The target is a bacterial protein containing a Knr4/Smi1-like domain. Its binding site spans loops, strands and helices, mixing positively charged arginines with nonpolar patches.

The target's sequence is MQSIKWRKRSTFKEATNSQIEEVEEKLKIKFPTDYREFIKDHNGCSPIDKKVVSFQNSRESINNLLSIGDPTRPIDLLSTLDNVKDRLVDKIIPFATDAGGNLFCFDYRLSSQEPVIVFWDHEIANEDKGSSISYVCDSFTDLMDKLEEQH

The starting binder, a 65-residue minibinder, is MSEEEREFRREARREIEDIAFVDGNEDISAKELIERLREKFPGIDPLLINLVVHDVLDEIEEENQ

Predicted starting complex, target first:
């Protein structure tokens, strides 16, 4: 995993095991272990320097990890899912945003245990929900390893 | 991203900065900012409003360190 510096705001709160488990129970999923351990200490954080990932014909930034356990935060995971669920394919669970209102998501459609990473494009989803999902990579760790500096 | 969304991002940033600096309200909450932006830009995707509020507050905190 690349050494990426993450910004912790003064309002930063760790995600607890209990909060993560409450989300998993509500959504009927199990988060991958690499993400689960990472989000505990990076809850709702942004990279200090803008990072991008290239996939398919796109190049997209990671702007924020969605927060676990604080529905009053602008970028809370459950609140975000609630805002977009009618435009999101079933079993697609968001965990991060880009800069433009799109989402990086875990894709549980083929495996309840080993989701892949996909990108959800909100503009395409307004017209065709099925076409809005693009494969990115196999895991959260792979995603972190794919991040590059934006100059 | 649509042109409407790009224009929103530019206008929203100015609005938040005006509230934070001109009104002298450095402690304004994310909830209050979201409410004001939803009123001013009722056709804009709620997720985009939340993201812009988060980003601008993050930038303000960075500047004040």
């Amino acid at each position: 995993m690349q050494s990426i510096k993450w910004r912790k705001r003064s309002t930063f709160k760790e995600a607890t095991n209990s909060q993560i488990e409450e989300v998993e129970e509500k959504l009927k999923i199990k988060f991958p272990t690499d993400y689960r351990e990472f989000i505990k200490d990076h809850n709702g954080c942004s990279p200090i320097d803008k990072k991008v990932v290239s996939f398919q014909n796109s190049r997209e930034s990671i702007n924020n990890l969605l927060s676990i356990g604080d529905p009053t935060r602008p970028i809370d995971l459950l609140s975000t899912l609630d805002n977009v669920k009618d435009r999101l394919v079933d079993k697609i669970i968001p965990f991060a945003t880009d800069a433009g209102g799109n989402l990086f998501c875990f894709d549980y459609r083929l495996s309840s245990q080993e989701p892949v990473i996909v990108f959800w494009d909100h503009e395409i989803a307004n017209e065709d929900k099925g076409s809005s999902i693009s494969y990115v990579c196999d895991s959260f760790t792979d995603l972190m390893d794919k991040l590059e500096e934006q100059h | 991203m649509s042109e409407e969304e790009r224009e929103f991002r530019r206008e929203a940033r100015r609005e938040i900065e005006d509230i934070a600096f001109v009104d002298g309200n450095e402690d304004i909450s994310a909830k209050e900012l979201i409410e004001r932006l939803r009123e001013k830009f009722p056709g804009i995707d709620p997720l985009l409003i939340n993201l812009v509020v988060h980003d601008v507050l993050d930038e303000i905190e960075e500047e004040n360190q």

Every structure and outcome here comes from computation rather than measurement. Each trial is compared with the template, the best design so far.

## Position 59

The binder's Glu59, in its third helix, makes no lasting target contact. What effect should we expect from Glu59Leu? Essentially none on predicted binding, so the template stays. The variant cannot be placed reliably on the target, leaving leucine's role unclear.

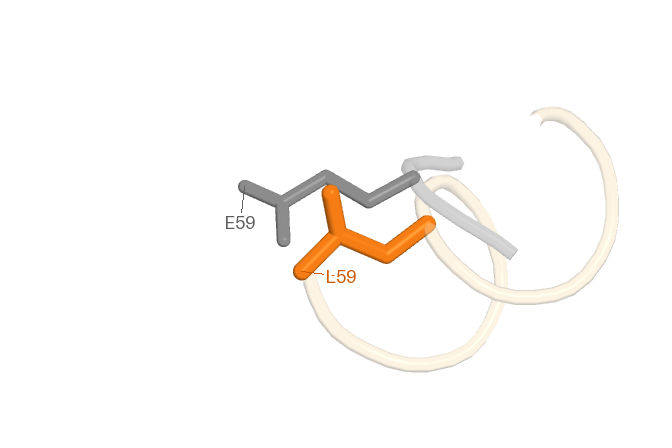
Glu59Leu is shown with the old side chain gray and the new one orange; target residues, blue in these close-ups, are too distant to appear. Each close-up shows one of several predicted models, with close polar atoms joined by dashes; the text follows the consensus of the predictions, so the two can differ.

## Position 54

In the same helix, His54 hydrogen-bonds to the target's Asn64 and rests against Pro74 and Ile75. Is His54Phe likely to harm binding? No, it is predicted to be neutral, and we keep the template. Phenylalanine offers a ring without hydrogen-bonding groups, but the pose is too uncertain to show what it does.

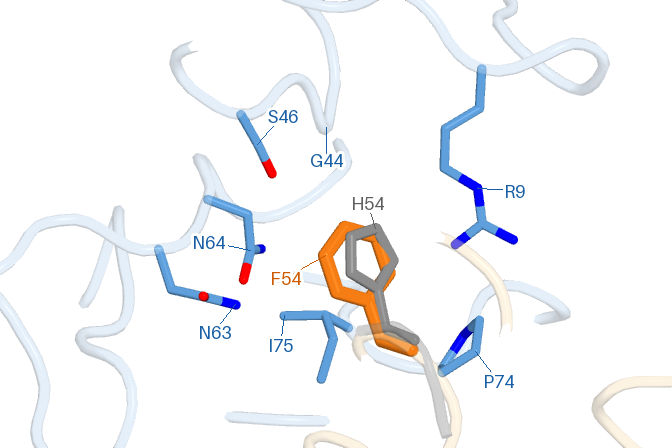
His54Phe is shown with target residues including Asn64, Pro74 and Ile75.

## Position 47

Leu47, early in the third helix, touches the target's Leu103. How does Leu47Phe affect the favourability of binding? It is predicted to rise, and this variant becomes the template. Phe47 reaches the target's Thr80, Val84 and Gly101 as well as Leu103. The larger ring probably fills this mostly nonpolar pocket better, outweighing contacts lost from the binder's Leu51 to Ala99 and Asp55 to Asn63.

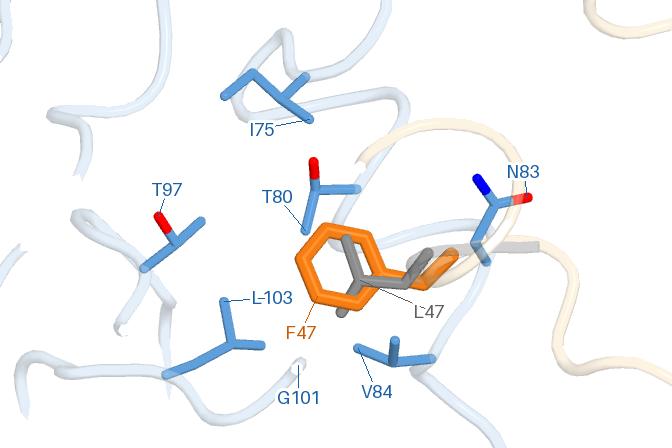
Leu47Phe is shown with target residues including Thr80, Val84, Gly101 and Leu103.

## Positions 30 and 58

Ala30, in the second helix, lies against the target's Pro74, while Asp58, in the third, forms a salt bridge with the target's Arg9. Does Ala30Arg/Asp58Ile undermine what the template does well? Yes, predicted binding is far worse, and no reliable pose emerges. Arginine may crowd Pro74, and isoleucine cannot pair with a charge, but we cannot separate their effects.

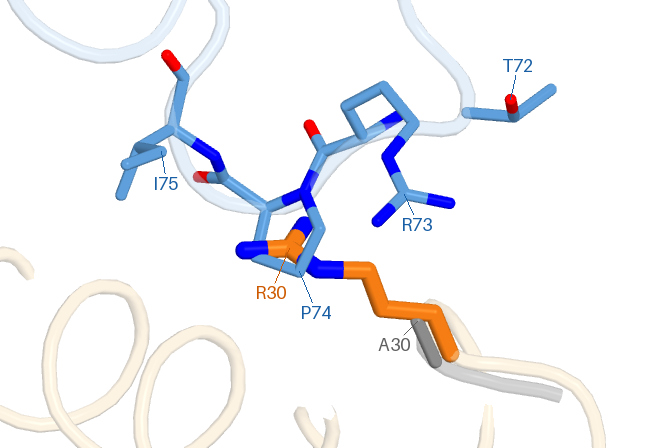
Ala30Arg, laid onto the template's pose, is shown with the target's Thr72, Arg73, Pro74 and Ile75.

## Positions 58 and 61

Beside Asp58 and its salt bridge, the binder's Glu61 leans on the target's Arg9 and hydrogen-bonds to the side chain and backbone of Ser10. What should we expect from Asp58Ile/Glu61Phe? Weaker predicted binding, with an uncertain pose. Two nonpolar side chains probably suit this polar loop poorly, though neither can be blamed individually.

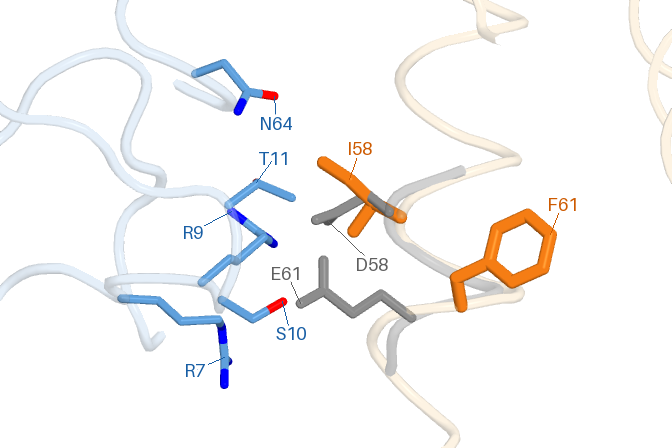
Asp58Ile/Glu61Phe is shown with target residues including Arg7, Arg9 and Ser10.

## Positions 45 and 47

The binder's Asp45, in a loop, pairs with the target's Arg87, while Phe47 occupies the pocket by Val84 and Leu103. Is Asp45Tyr/Phe47Trp likely to be harmful? Yes, it is predicted to be very harmful, and the variant has no dependable placement. Tyrosine gives up the charge and tryptophan may overfill the pocket; either or both could be responsible.

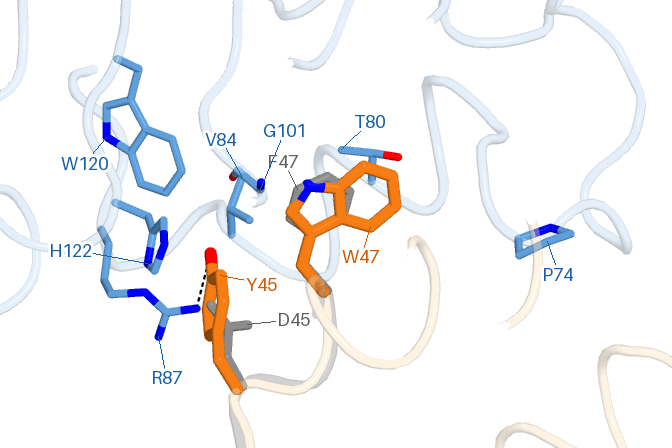
Asp45Tyr/Phe47Trp is shown with target residues including Thr80, Val84 and Arg87.

## Positions 31 and 58

Lys31, in the second helix, has no regular partner, and Asp58 still pairs with the target's Arg9. How does the favourability of binding respond to Lys31Gln/Asp58Ser? It is predicted to go up, giving a new template.

Gln31 grazes the target's Thr72, and Ser58 sits against its Arg9, which now forms a salt bridge with the binder's Glu61. The binder's Leu51 also gains contact with Thr97, and Asp55 a hydrogen bond to Asn64. Neither substitution earns the credit alone, but the salt bridge at 58 appears dispensable. The earlier Asp58Ile variants may have suffered from isoleucine's nonpolar bulk or from their other substitutions.

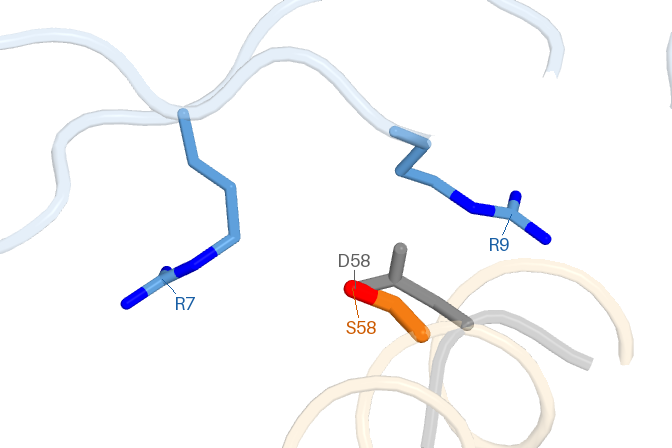
Asp58Ser is shown with the target's Arg7 and Arg9.

## Positions 1 and 57

The binder's Met1 makes a backbone hydrogen bond to the target's Glu123, and Leu57, in the third helix, brushes the target's Arg9. Does Met1Phe/Leu57His undermine the template? Yes, predicted binding falls.

Phe1 settles against the target's Ala99, Gly100 and Gly101, while His57 finds no lasting partner. The binder's Ser2 and Glu5 gain contacts with Glu123 and His122, but its own Arg9 loses Gly100, and Glu61 loses its bond to Ser10's backbone. The ring may displace that arginine, although His57 could also contribute.

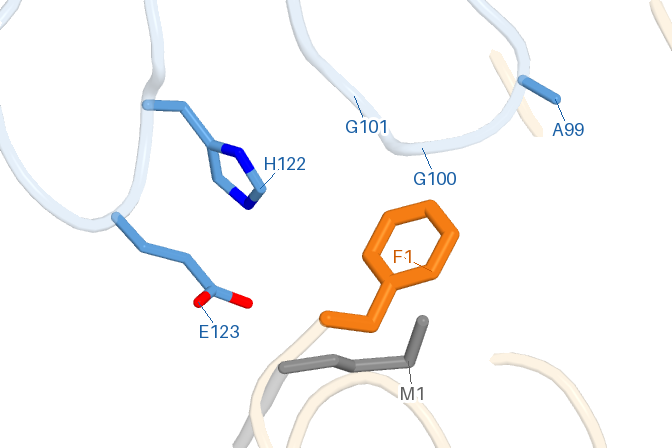
Met1Phe is shown with the target's Ala99, Gly100, Gly101, His122 and Glu123.

## Position 53

Val53, in the third helix, has no persistent target contact. What is the expected effect of Val53Leu? It is expected to diminish binding. Leu53 reaches the target's Pro74, yet the binder's Arg9 again loses its hydrogen bond and packing with Gly100. The extra bulk may shift the binder, so that one contact costs others.

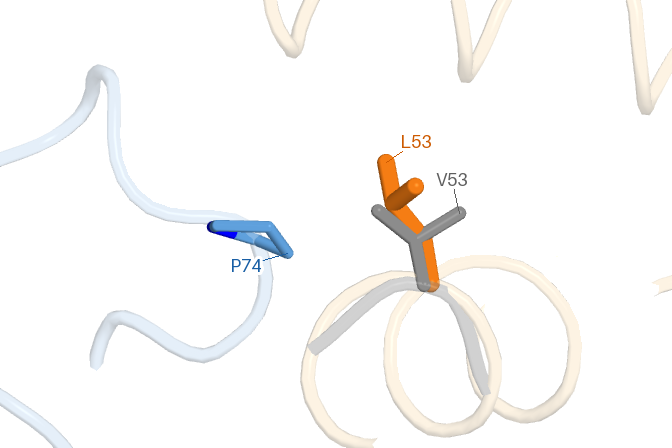
Val53Leu is shown with the target's Pro74.

## Position 17

Glu17, in the first helix, has no stable partner on the target. Is Glu17Arg likely to hurt binding? No, it is predicted to help, and the variant becomes the template. Arg17 has no stable partner either, so the contacts do not explain the gain.

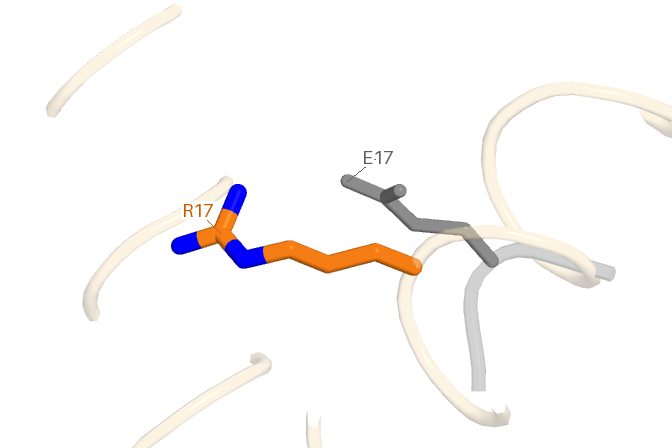
Glu17Arg is shown with no target residue close enough to draw.

## Positions 53 and 62

Val53 now just skims the target's Pro74, while Glu62, late in the third helix, lies against the target's Arg7 in a salt bridge. What happens to the favourability of binding with Val53Ala/Glu62Lys? It is predicted to drop sharply. Ala53 makes no lasting contact, and Lys62 only grazes the target's Ile48. Turning attraction to Arg7 into repulsion is a plausible cause, though alanine's share is unknown.

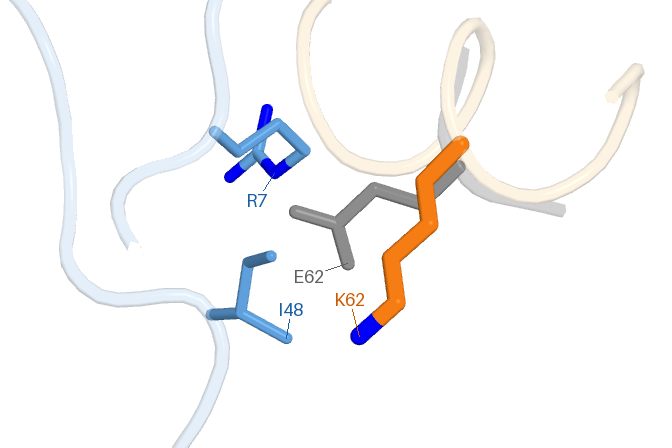
Glu62Lys is shown with the target's Arg7 and Ile48.

## Positions 9 and 57

The binder's Arg9, in the first helix, rests on the target's Gly100 and hydrogen-bonds to its backbone; Leu57 lightly touches the target's Arg9. Does Arg9Leu/Leu57Lys undermine the template? Yes, predicted binding is much worse.

Leu9 loses hold of the target, and Lys57 brings a positive charge near the target's Arg9. New contacts from the binder's Met1, His54 and Asp55 do not compensate. Losing Gly100 has accompanied declines before, which suggests that contact matters, but lysine may share the blame.

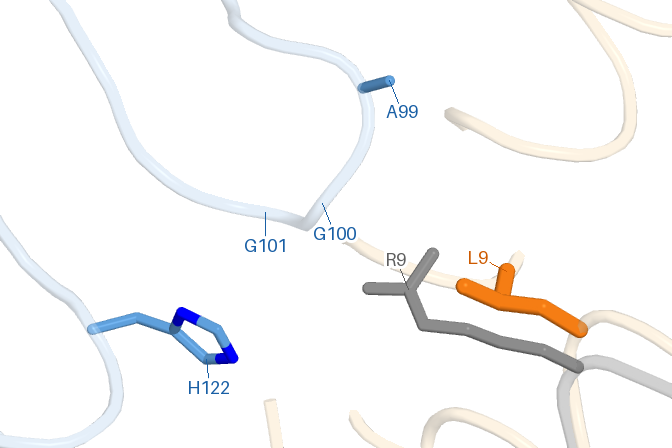
Arg9Leu is shown with the target's Ala99, Gly100, Gly101 and His122.

## Position 34

Ile34, in the second helix, presses against the target's Pro74. What should Ile34Leu do to binding? It is expected to make no real difference, so the template stays. Leu34 keeps that contact, probably because it is similarly sized and nonpolar, although the binder's Glu62 stops packing against Arg7.

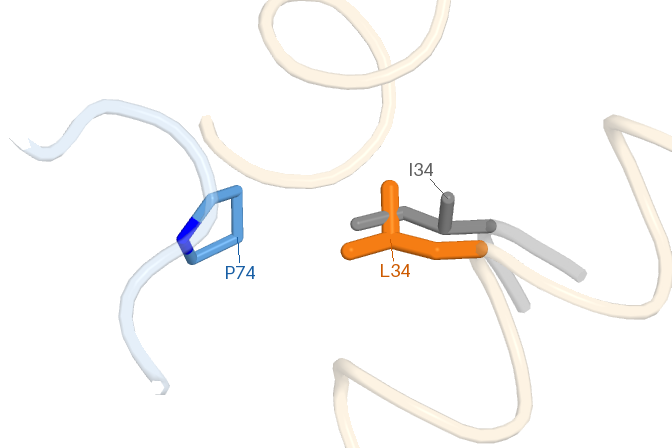
Ile34Leu is shown with the target's Pro74.

## Position 62

Glu62 holds the target's Arg7 through packing and a salt bridge. Is Glu62Asp likely to be harmful? No, it is predicted to be beneficial, and we carry it forward. Asp62 keeps Arg7 and takes over the salt bridge to the target's Arg9 from Glu61, while the binder's Leu51 gains contact with Ile75. The shorter side chain probably places its charge where both arginines can share it.

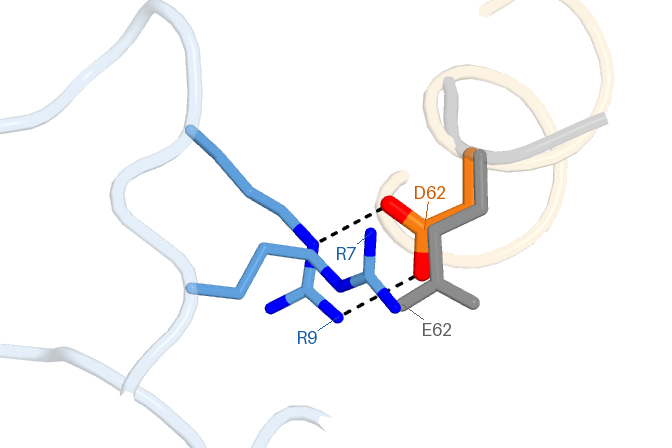
Glu62Asp is shown with the target's Arg7 and Arg9.

## Position 2

Ser2, in the binder's opening loop, makes a backbone hydrogen bond to the target's Glu123. How does Ser2Thr affect the favourability of binding? It is predicted to stay about level, and the template stands. Thr2 keeps the bond, presumably because it depends little on the side chain.

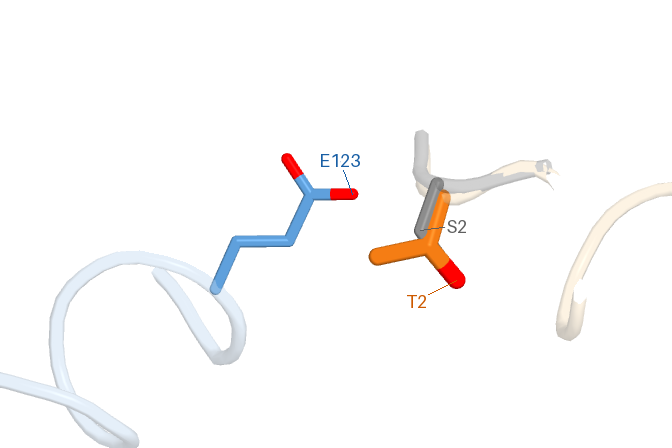
Ser2Thr is shown with the target's Glu123.

## Position 52

Val52, in the third helix, makes no sustained target contact. Does Val52Ala undermine the template? No, it keeps pace in predicted binding, without replacing it. Ala52 also stays clear of the target, which probably explains the tolerance.

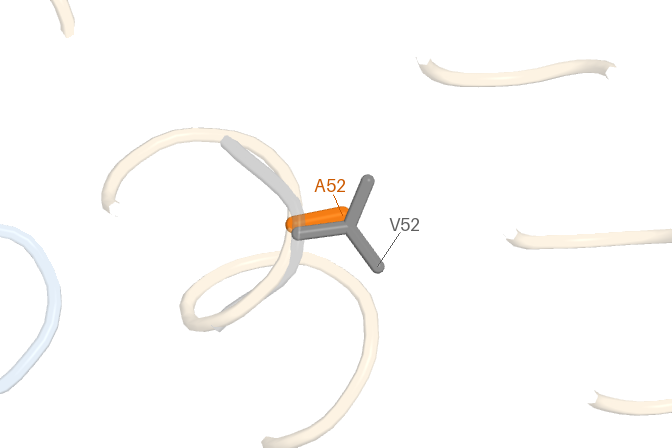
Val52Ala is shown with no target residue near enough to appear.

## What the target wants

The best design carries Glu17Arg/Lys31Gln/Leu47Phe/Asp58Ser/Glu62Asp. It is predicted to bind far better than the start, with a confidently modelled interface.

Its sequence is MSEEEREFRREARREIRDIAFVDGNEDISAQELIERLREKFPGIDPFLINLVVHDVLSEIEDENQ

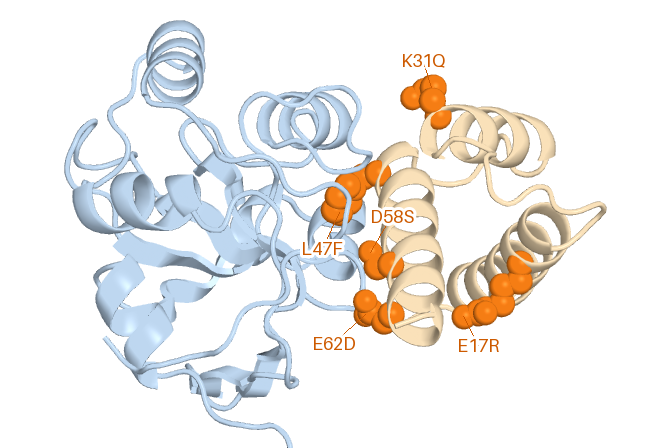
The final complex shows the target in pale blue, the binder in pale orange, and side chains that differ from the start as orange spheres.

The predictions favour a third helix that carries most of the interface. At its nonpolar end, Phe47 fills the pocket by the target's Val84 and Leu103, and Leu51 meets Ile75 and Thr97. The binder's Ala30, Ile34, Asn50 and His54 surround the target's Pro74, with leucine equally acceptable at 34.

At the polar end, they favour aspartate at 62 for the target's Arg7 and Arg9, with a small serine at 58 and Glu61 bonding to Ser10. The best design also retains Asp45 against the target's Arg87 and the binder's Arg9 against Gly100. Arginine is favoured at 17, for reasons the contacts do not reveal.

The predictions discourage leucine at 53. More tentatively, since these substitutions came in pairs, they discourage positive charge at 57 or 62, nonpolar groups at 9, 58 or 61, and larger side chains at 1, 30, 45 or beyond phenylalanine at 47.